Student: What is the target, and where does the binder sit on it?

Tutor: It is a bacterial KaiB domain-containing protein. The site spans a helix, the neighbouring strands and their loops, mixing hydrophobic side chains with several acidic ones.

Student: Here is the target sequence: MIEPSEEECLDKGEPTVSETSAEDPYILHLYVTGTTPRSTQAILKTQHFCEEHLHGRYELEVIDIYQQPELARQAEVIAAPTLIKNWPLPSYKLVGNLSNLSRIMVVEDL

And here is the starting design, a 75-residue minibinder: SSYIKEIMLKLARNMIKEKSLLQEIEQIIEENAGDAEKFARAFKSLFSSKVKDESDARKFRSRYRIFKFLFKNNQ

This is the structural model for those sequences.
Amino acid sequence: MIEPSEEECLDKGEPTVSETSAEDPYILHLYVTGTTPRSTQAILKTQHFCEEHLHGRYELEVIDIYQQPELARQAEVIAAPTLIKNWPLPSYKLVGNLSNLSRIMVVEDL
Amino acid sequence: SSYIKEIMLKLARNMIKEKSLLQEIEQIIEENAGDAEKFARAFKSLFSSKVKDESDARKFRSRYRIFKFLFKNNQ
Repeated sequence: MIEPSEEECLDKGEPTVSETSAEDPYILHLYVTGTTPRSTQAILKTQHFCEEHLHGRYELEVIDIYQQPELARQAEVIAAPTLIKNWPLPSYKLVGNLSNLSRIMVVEDL
Repeated sequence: SSYIKEIMLKLARNMIKEKSLLQEIEQIIEENAGDAEKFARAFKSLFSSKVKDESDARKFRSRYRIFKFLFKNNQ
């Protein structure tokens, strides 16, 4: 058998590094509304920031409020775009044009 | 459908700095933007050939999730 199950690896979204937290990634969720220009601009702006400042220490997931309203409600997201940093603590929420993304970074990484 | 391909190409061109990797990803998009399963297989193959550590894996997963998000919005 030479067919590895790469699709499952790509679909999990969970870090493969277990209990050792020496380089735990930033866990980021970006809530948008469909594929509008505002949504794609938010995606680009967030991805650029992660690549420039977090390098490989992040996991970013994009969530469509229209397709997954339950997730948006559980996260108390009431406007789009909204970026939530769930890890490292403290949790932080940026709403709107995402003008100051550095606010999600812990002091140690500034 | 051509709208989604154009969005994917725009995102790739803005996210990926390495010219040769960008060219490979652009080709995958051009050939597979109409078929989520074919895109996933092609991207997974690229993933396997390029990823050497967890940092690379996170970058590829995040990029793939962005493209997958686009497919979900146009089913």

How do we judge its mutants?

Tutor: Each is compared with the template, meaning the best design so far. All structures and binding changes are computed predictions, not measurements.

Student: Should we expect S to I at position 62 to improve, impair or maintain binding?

Tutor: It is predicted to maintain it. S62, on the binder's fourth helix, hydrogen bonds to the backbone of target L60. Isoleucine has no hydroxyl and instead rests against target Y58 and E59. The binder shifts, gaining contacts at target T35 and T40 and losing some at L44 and H48, so the changes may cancel. We keep serine.

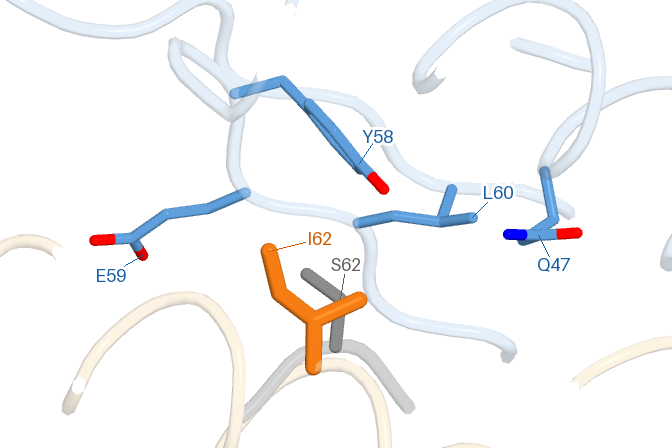
S to I at position 62, with the old side chain gray, the new one orange, and target Q47, Y58, E59 and L60 blue. Only one of the repeated predictions is pictured each time, with dashes for its possible hydrogen bonds; only those that persist from model to model count as bonds in the text.

Student: Is the mutant with K to I at position 44 a stronger binder?

Tutor: No, it is predicted to bind about as well. K44, on the binder's third helix, lies against target E6, E7 and L10, while isoleucine finds no lasting partner. Binder F47 and Y64 also leave L10, suggesting that this end of the target contributes little. The template stays.

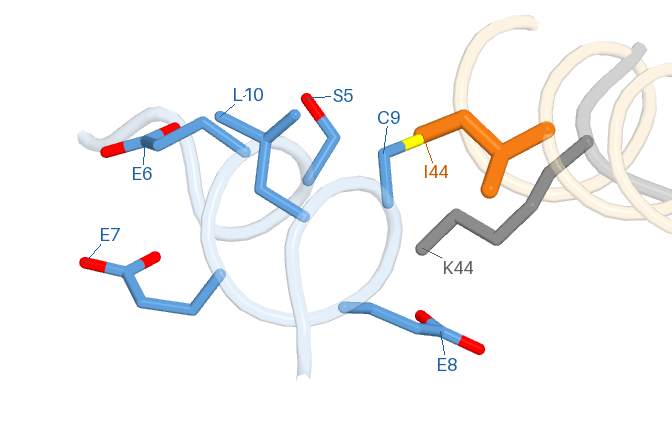
K to I at position 44, beside target residues S5 through L10.

Student: Does K to Y at position 72 reduce affinity?

Tutor: No, predicted affinity seems steady. This fourth-helix residue hydrogen bonds to target Q67 through its own backbone both before and after, which may explain why the side chain matters little. Lysine stays.

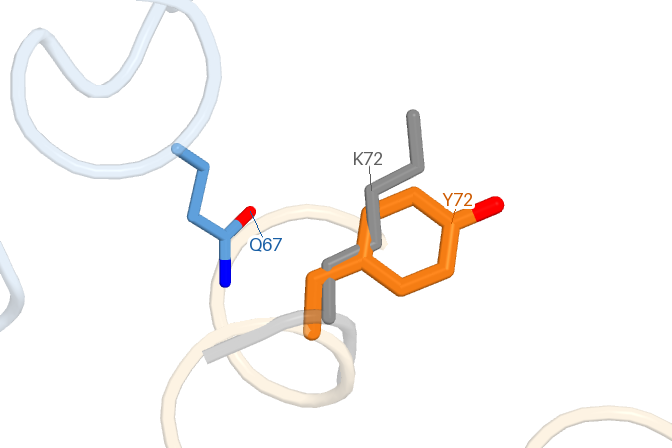
K to Y at position 72, beside target Q67.

Student: What consequence does K to R at position 59 have?

Tutor: Predicted binding becomes much stronger. On the fourth helix, lysine touches target G56, whereas arginine lies against target E51 and forms a salt bridge with it, replacing the one from binder R63. Binder R58 and S62 also gain contact with target Y58 and L60, respectively. Arginine's longer reach and broad charged group probably suit E51 and help seat the helix. This mutant becomes the template.

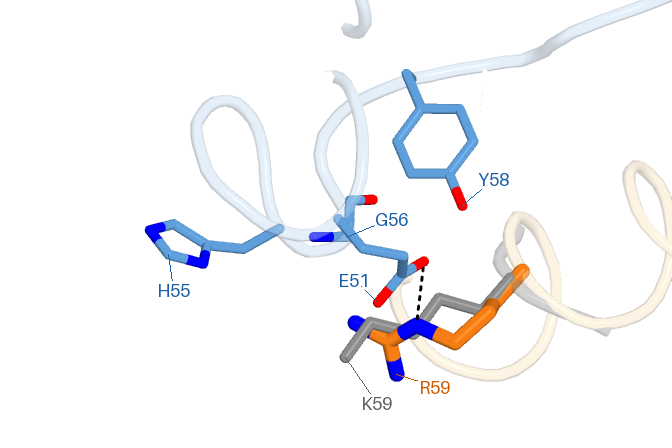
K to R at position 59, with target E51, H55, G56 and Y58.

Student: Would S to I at position 55 improve, impair or maintain binding?

Tutor: It is expected to impair it. Either side chain on the fourth helix touches target G56, but with isoleucine, binder R58 loses its hydrogen bond to that glycine's backbone. The branched group may crowd the loop, and we keep serine.

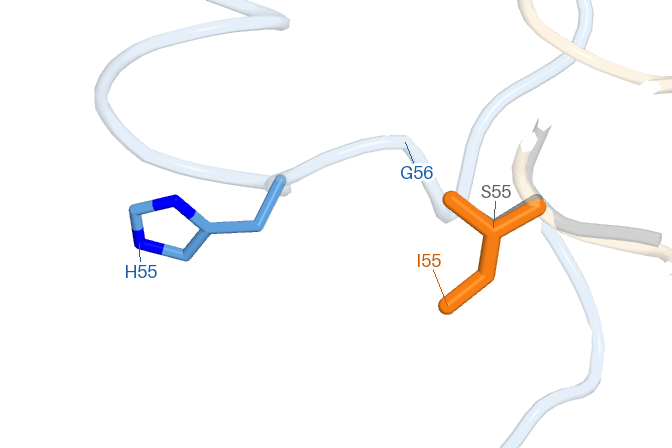
S to I at position 55, near target H55 and G56.

Student: Does F to R at position 69 give a stronger binder?

Tutor: No, it is predicted to be far weaker. F69 extends from the binder's fourth helix into a patch formed by target V32, G34, T35, I43, V62 and D64. The arginine mutant cannot be placed reliably, so its contacts are unknown. A charge is presumably a poor replacement for a ring among valines and isoleucine. Phenylalanine stays.

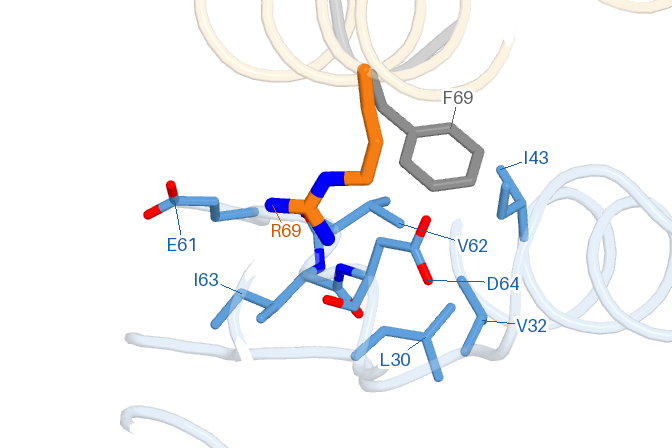
F to R at position 69, laid onto the template's pose, with target L30, V32, I43 and E61 through D64.

Student: Does N to Q at position 14 lower affinity?

Tutor: No, computed affinity holds steady. N14, on the binder's first helix, touches target L44, and its backbone hydrogen bonds to target H48. Glutamine instead bonds to the backbone of L44 and leans on H48. The longer amide seems to be an even trade, so the template keeps asparagine.

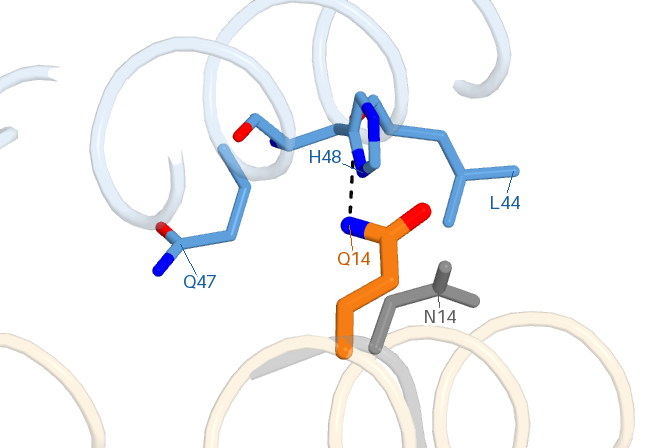
N to Q at position 14, with target L44, Q47 and H48 and the old binder laid onto the new pose.

Student: What does S to K at position 55 do to binding?

Tutor: Modelled binding becomes weaker. Serine sits against target G56, while lysine only grazes target H55 and G56. Among other losses, binder R58 again gives up its bond to the G56 backbone. Both larger replacements disturb that bond, suggesting that a small residue fits best. Serine stays.

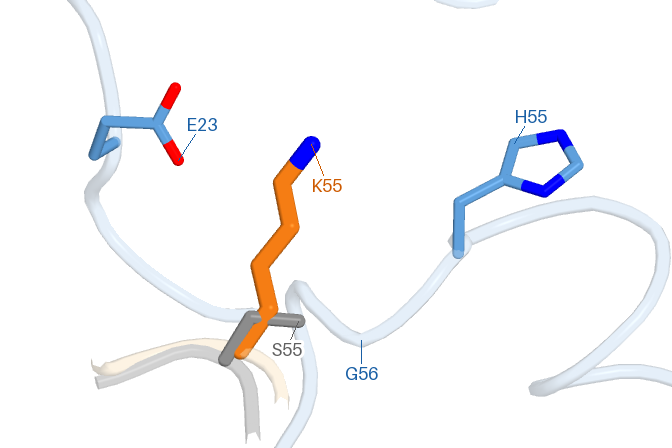
S to K at position 55, with target E23, H55 and G56.

Student: Is N to L at position 14 likely to improve, impair or maintain binding?

Tutor: The prediction is that it impairs binding. Leucine touches target Q47 and H48, giving up asparagine's contact with L44 and the hydrogen bond to H48. Binder S55 and R58 also lose interactions with target G56. Leucine is close to asparagine in size, so polarity may matter here. The template is unchanged.

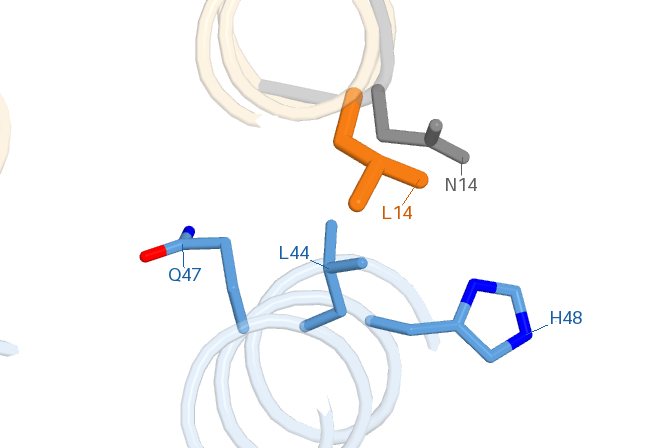
N to L at position 14, with target L44, Q47 and H48 and the old binder laid onto the new pose.

Student: Is the mutant with N to F at position 14 a stronger binder?

Tutor: No, it is predicted to bind far more weakly. The ring still meets target L44, but the hydrogen bond to H48 disappears, and binder L70 loses touch with target T35. An aromatic group may be too bulky against this target helix. We keep asparagine.

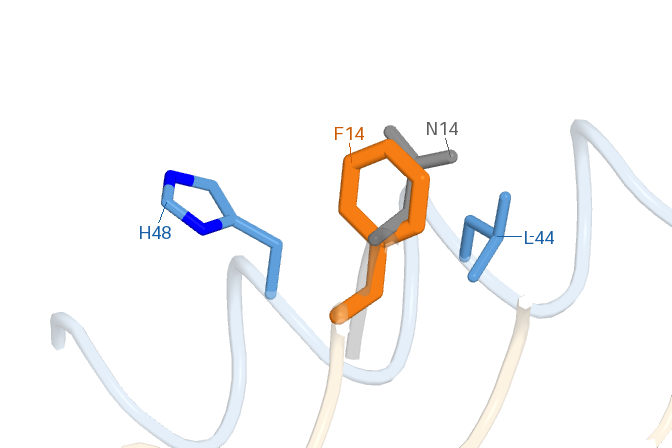
N to F at position 14, beside target L44 and H48.

Student: Does R to Y at position 59 reduce affinity?

Tutor: Yes, predicted affinity decreases. Arginine's salt bridge to target E51 is gone, and tyrosine makes no consistent contact. The binder shifts, and its N14 leaves target L44 and H48. New first-helix contacts with target T35 and T40 apparently do not compensate, so arginine stays.

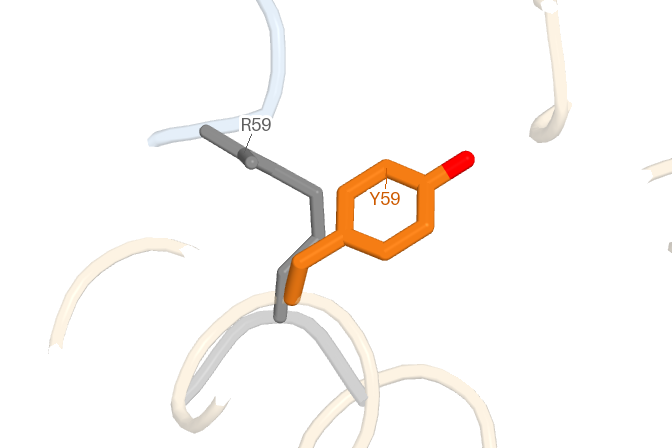
R to Y at position 59, with the old binder laid onto the new pose and no target residue close enough to draw.

Student: What follows from I to D at position 66?

Tutor: Computed binding becomes far weaker. I66, on the binder's fourth helix, makes a hydrophobic contact with target I43. Aspartate holds no stable contact, and the binder adopts a different pose. Burying a charge beside I43 is probably too costly. We keep isoleucine.

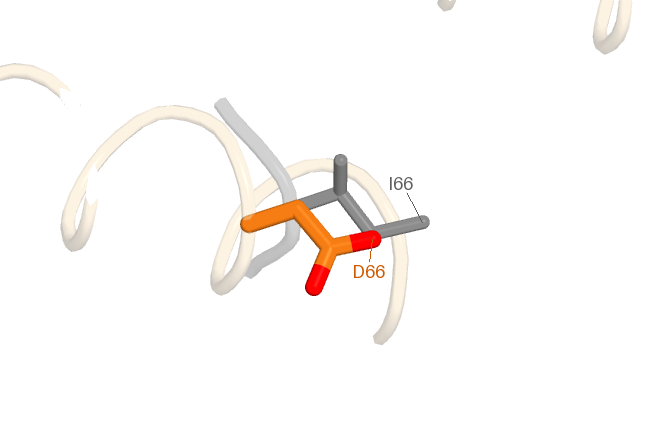
I to D at position 66, with the old binder laid onto the new pose and no target residue within drawing range.

Student: Should N to Y at position 14 improve, impair or maintain binding?

Tutor: It is expected to impair it greatly. Tyrosine rests against target H48, without asparagine's L44 contact or the hydrogen bond to H48. Its hydroxyl does not appear to make a ring acceptable. Taken together, the mutants here point to a modestly sized polar amide, and asparagine stays.

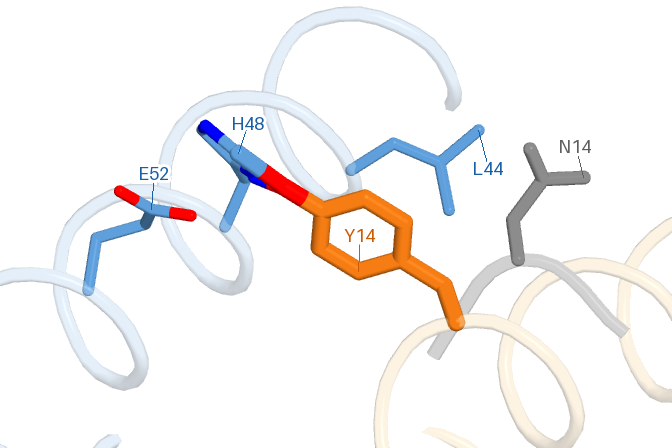
N to Y at position 14, with target L44, H48 and E52.

Student: Does R to M at position 59 make a stronger binder?

Tutor: No, a much weaker one is predicted. Methionine leaves target E51 and settles against G56 and Y58. Binder R63 regains its salt bridge to E51, but hydrogen bonds from binder N14 and N73 to target H48 and D64 are lost. A long neutral chain seems insufficient, and the R63 bridge looks like a poor substitute. Arginine stays.

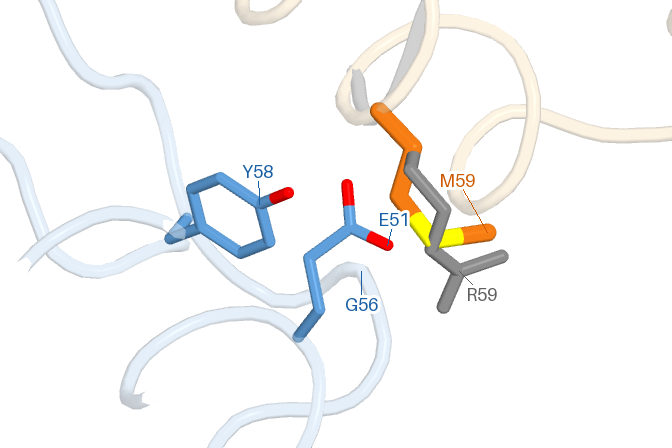
R to M at position 59, with target E51, G56 and Y58 and the old binder laid onto the new pose.

Student: Does S to T at position 62 reduce affinity?

Tutor: No, predicted affinity increases. Threonine keeps serine's contact with target L60 and the hydrogen bond to its backbone, and adds contact with target Y58, although binder N73 lets go of target T35 and D64. On the earlier template, isoleucine reaches Y58 but sacrifices the bond, so threonine probably gains by offering both a hydroxyl and a methyl group. This mutant becomes the template.

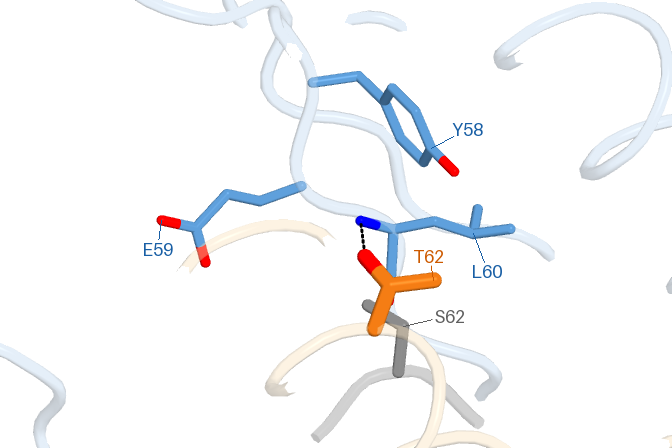
S to T at position 62, with target Y58, E59 and L60.

Student: How does I to L at position 66 affect binding?

Tutor: Modelled binding weakens. Leucine touches target L60 in place of I43, and the binder shifts, pulling its N14 from target L44 and H48 and its S55 from G56. Both residues are hydrophobic, so the position of the branch seems to matter too. Isoleucine stays.

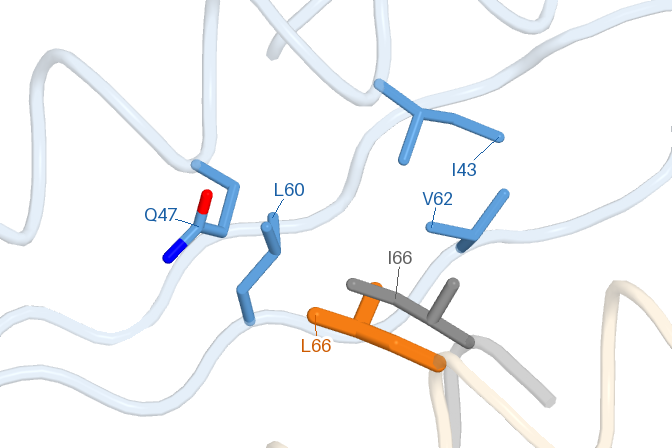
I to L at position 66, with target I43, Q47, L60 and V62.

Student: Would E to D at position 18 improve, impair or maintain binding?

Tutor: It is predicted to maintain it. This position lies in a binder loop, and neither acid has a lasting target contact, so shortening it probably changes little at the interface. We keep glutamate.

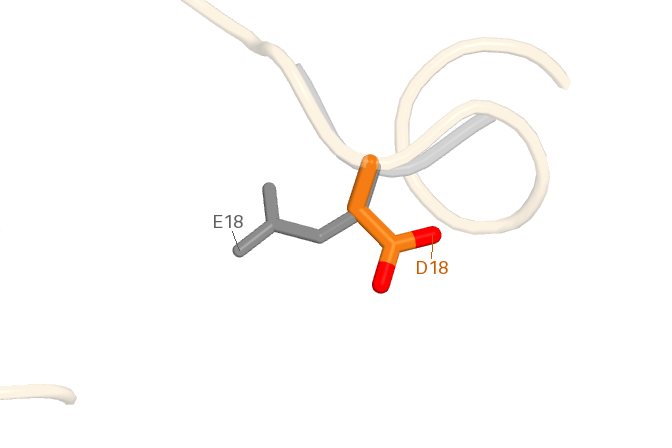
E to D at position 18, with no target residue near enough to draw.

Student: Is the mutant with K to E at position 10 a stronger binder?

Tutor: No, it is expected to bind about as well. Neither side chain at this first-helix position engages the target consistently, which may be why reversing the charge is tolerated. Binder N73 regains contact with target T35, with no evident benefit. Lysine stays.

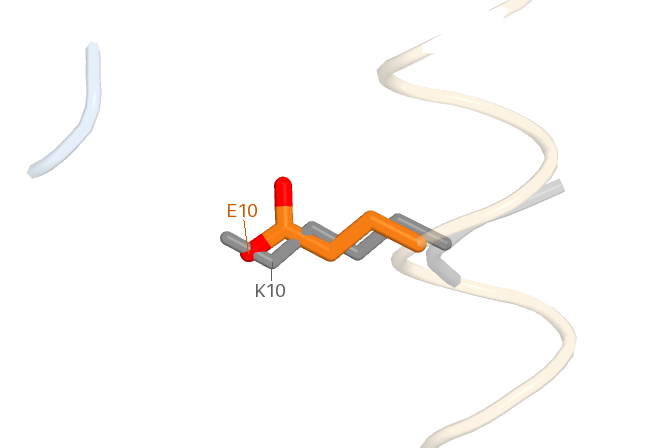
K to E at position 10, with no target residue close enough to show.

Student: Which design comes out best overall?

Tutor: The one carrying two substitutions, K to R at position 59 and S to T at position 62. It is predicted to bind far better than the start, with a confidently modelled interface.

Its sequence is: SSYIKEIMLKLARNMIKEKSLLQEIEQIIEENAGDAEKFARAFKSLFSSKVKDESDARRFRTRYRIFKFLFKNNQ

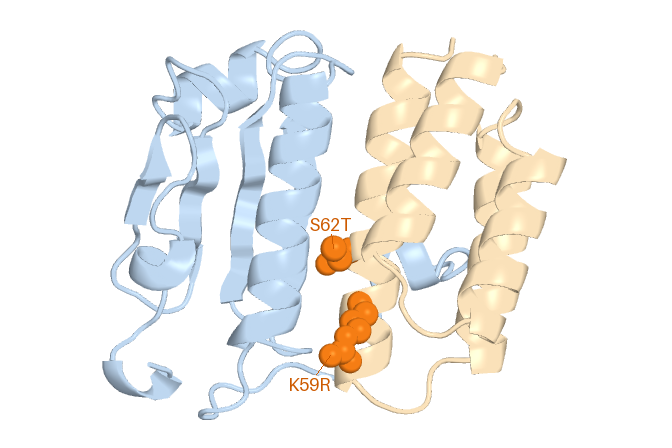
The final complex, with the target pale blue, the binder pale orange, and the changed binder side chains R59 and T62 as orange spheres.

Student: So what does this target want from a binder?

Tutor: The predictions favor an interface carried mainly by the fourth helix. At its polar end, they favor arginine at 59 to pair with target E51, a small serine at 55 beside target G56, and threonine at 62 to bond to the target's L60 backbone while touching Y58. Binder R61 and R65 form salt bridges with target E59, though no mutant tests them. Farther along, they favor isoleucine at 66 against target I43 and phenylalanine at 69 among target V32, I43 and V62. On the first helix, asparagine or glutamine at 14 suits target L44 and H48.

They argue against charges at 66 and 69, at least the aspartate and arginine tried, and even against leucine at 66. They also disfavor larger residues at 55, leucine or aromatic rings at 14, and giving up arginine at 59. The substitutions at binder positions 10, 18, 44 and 72 make little predicted difference.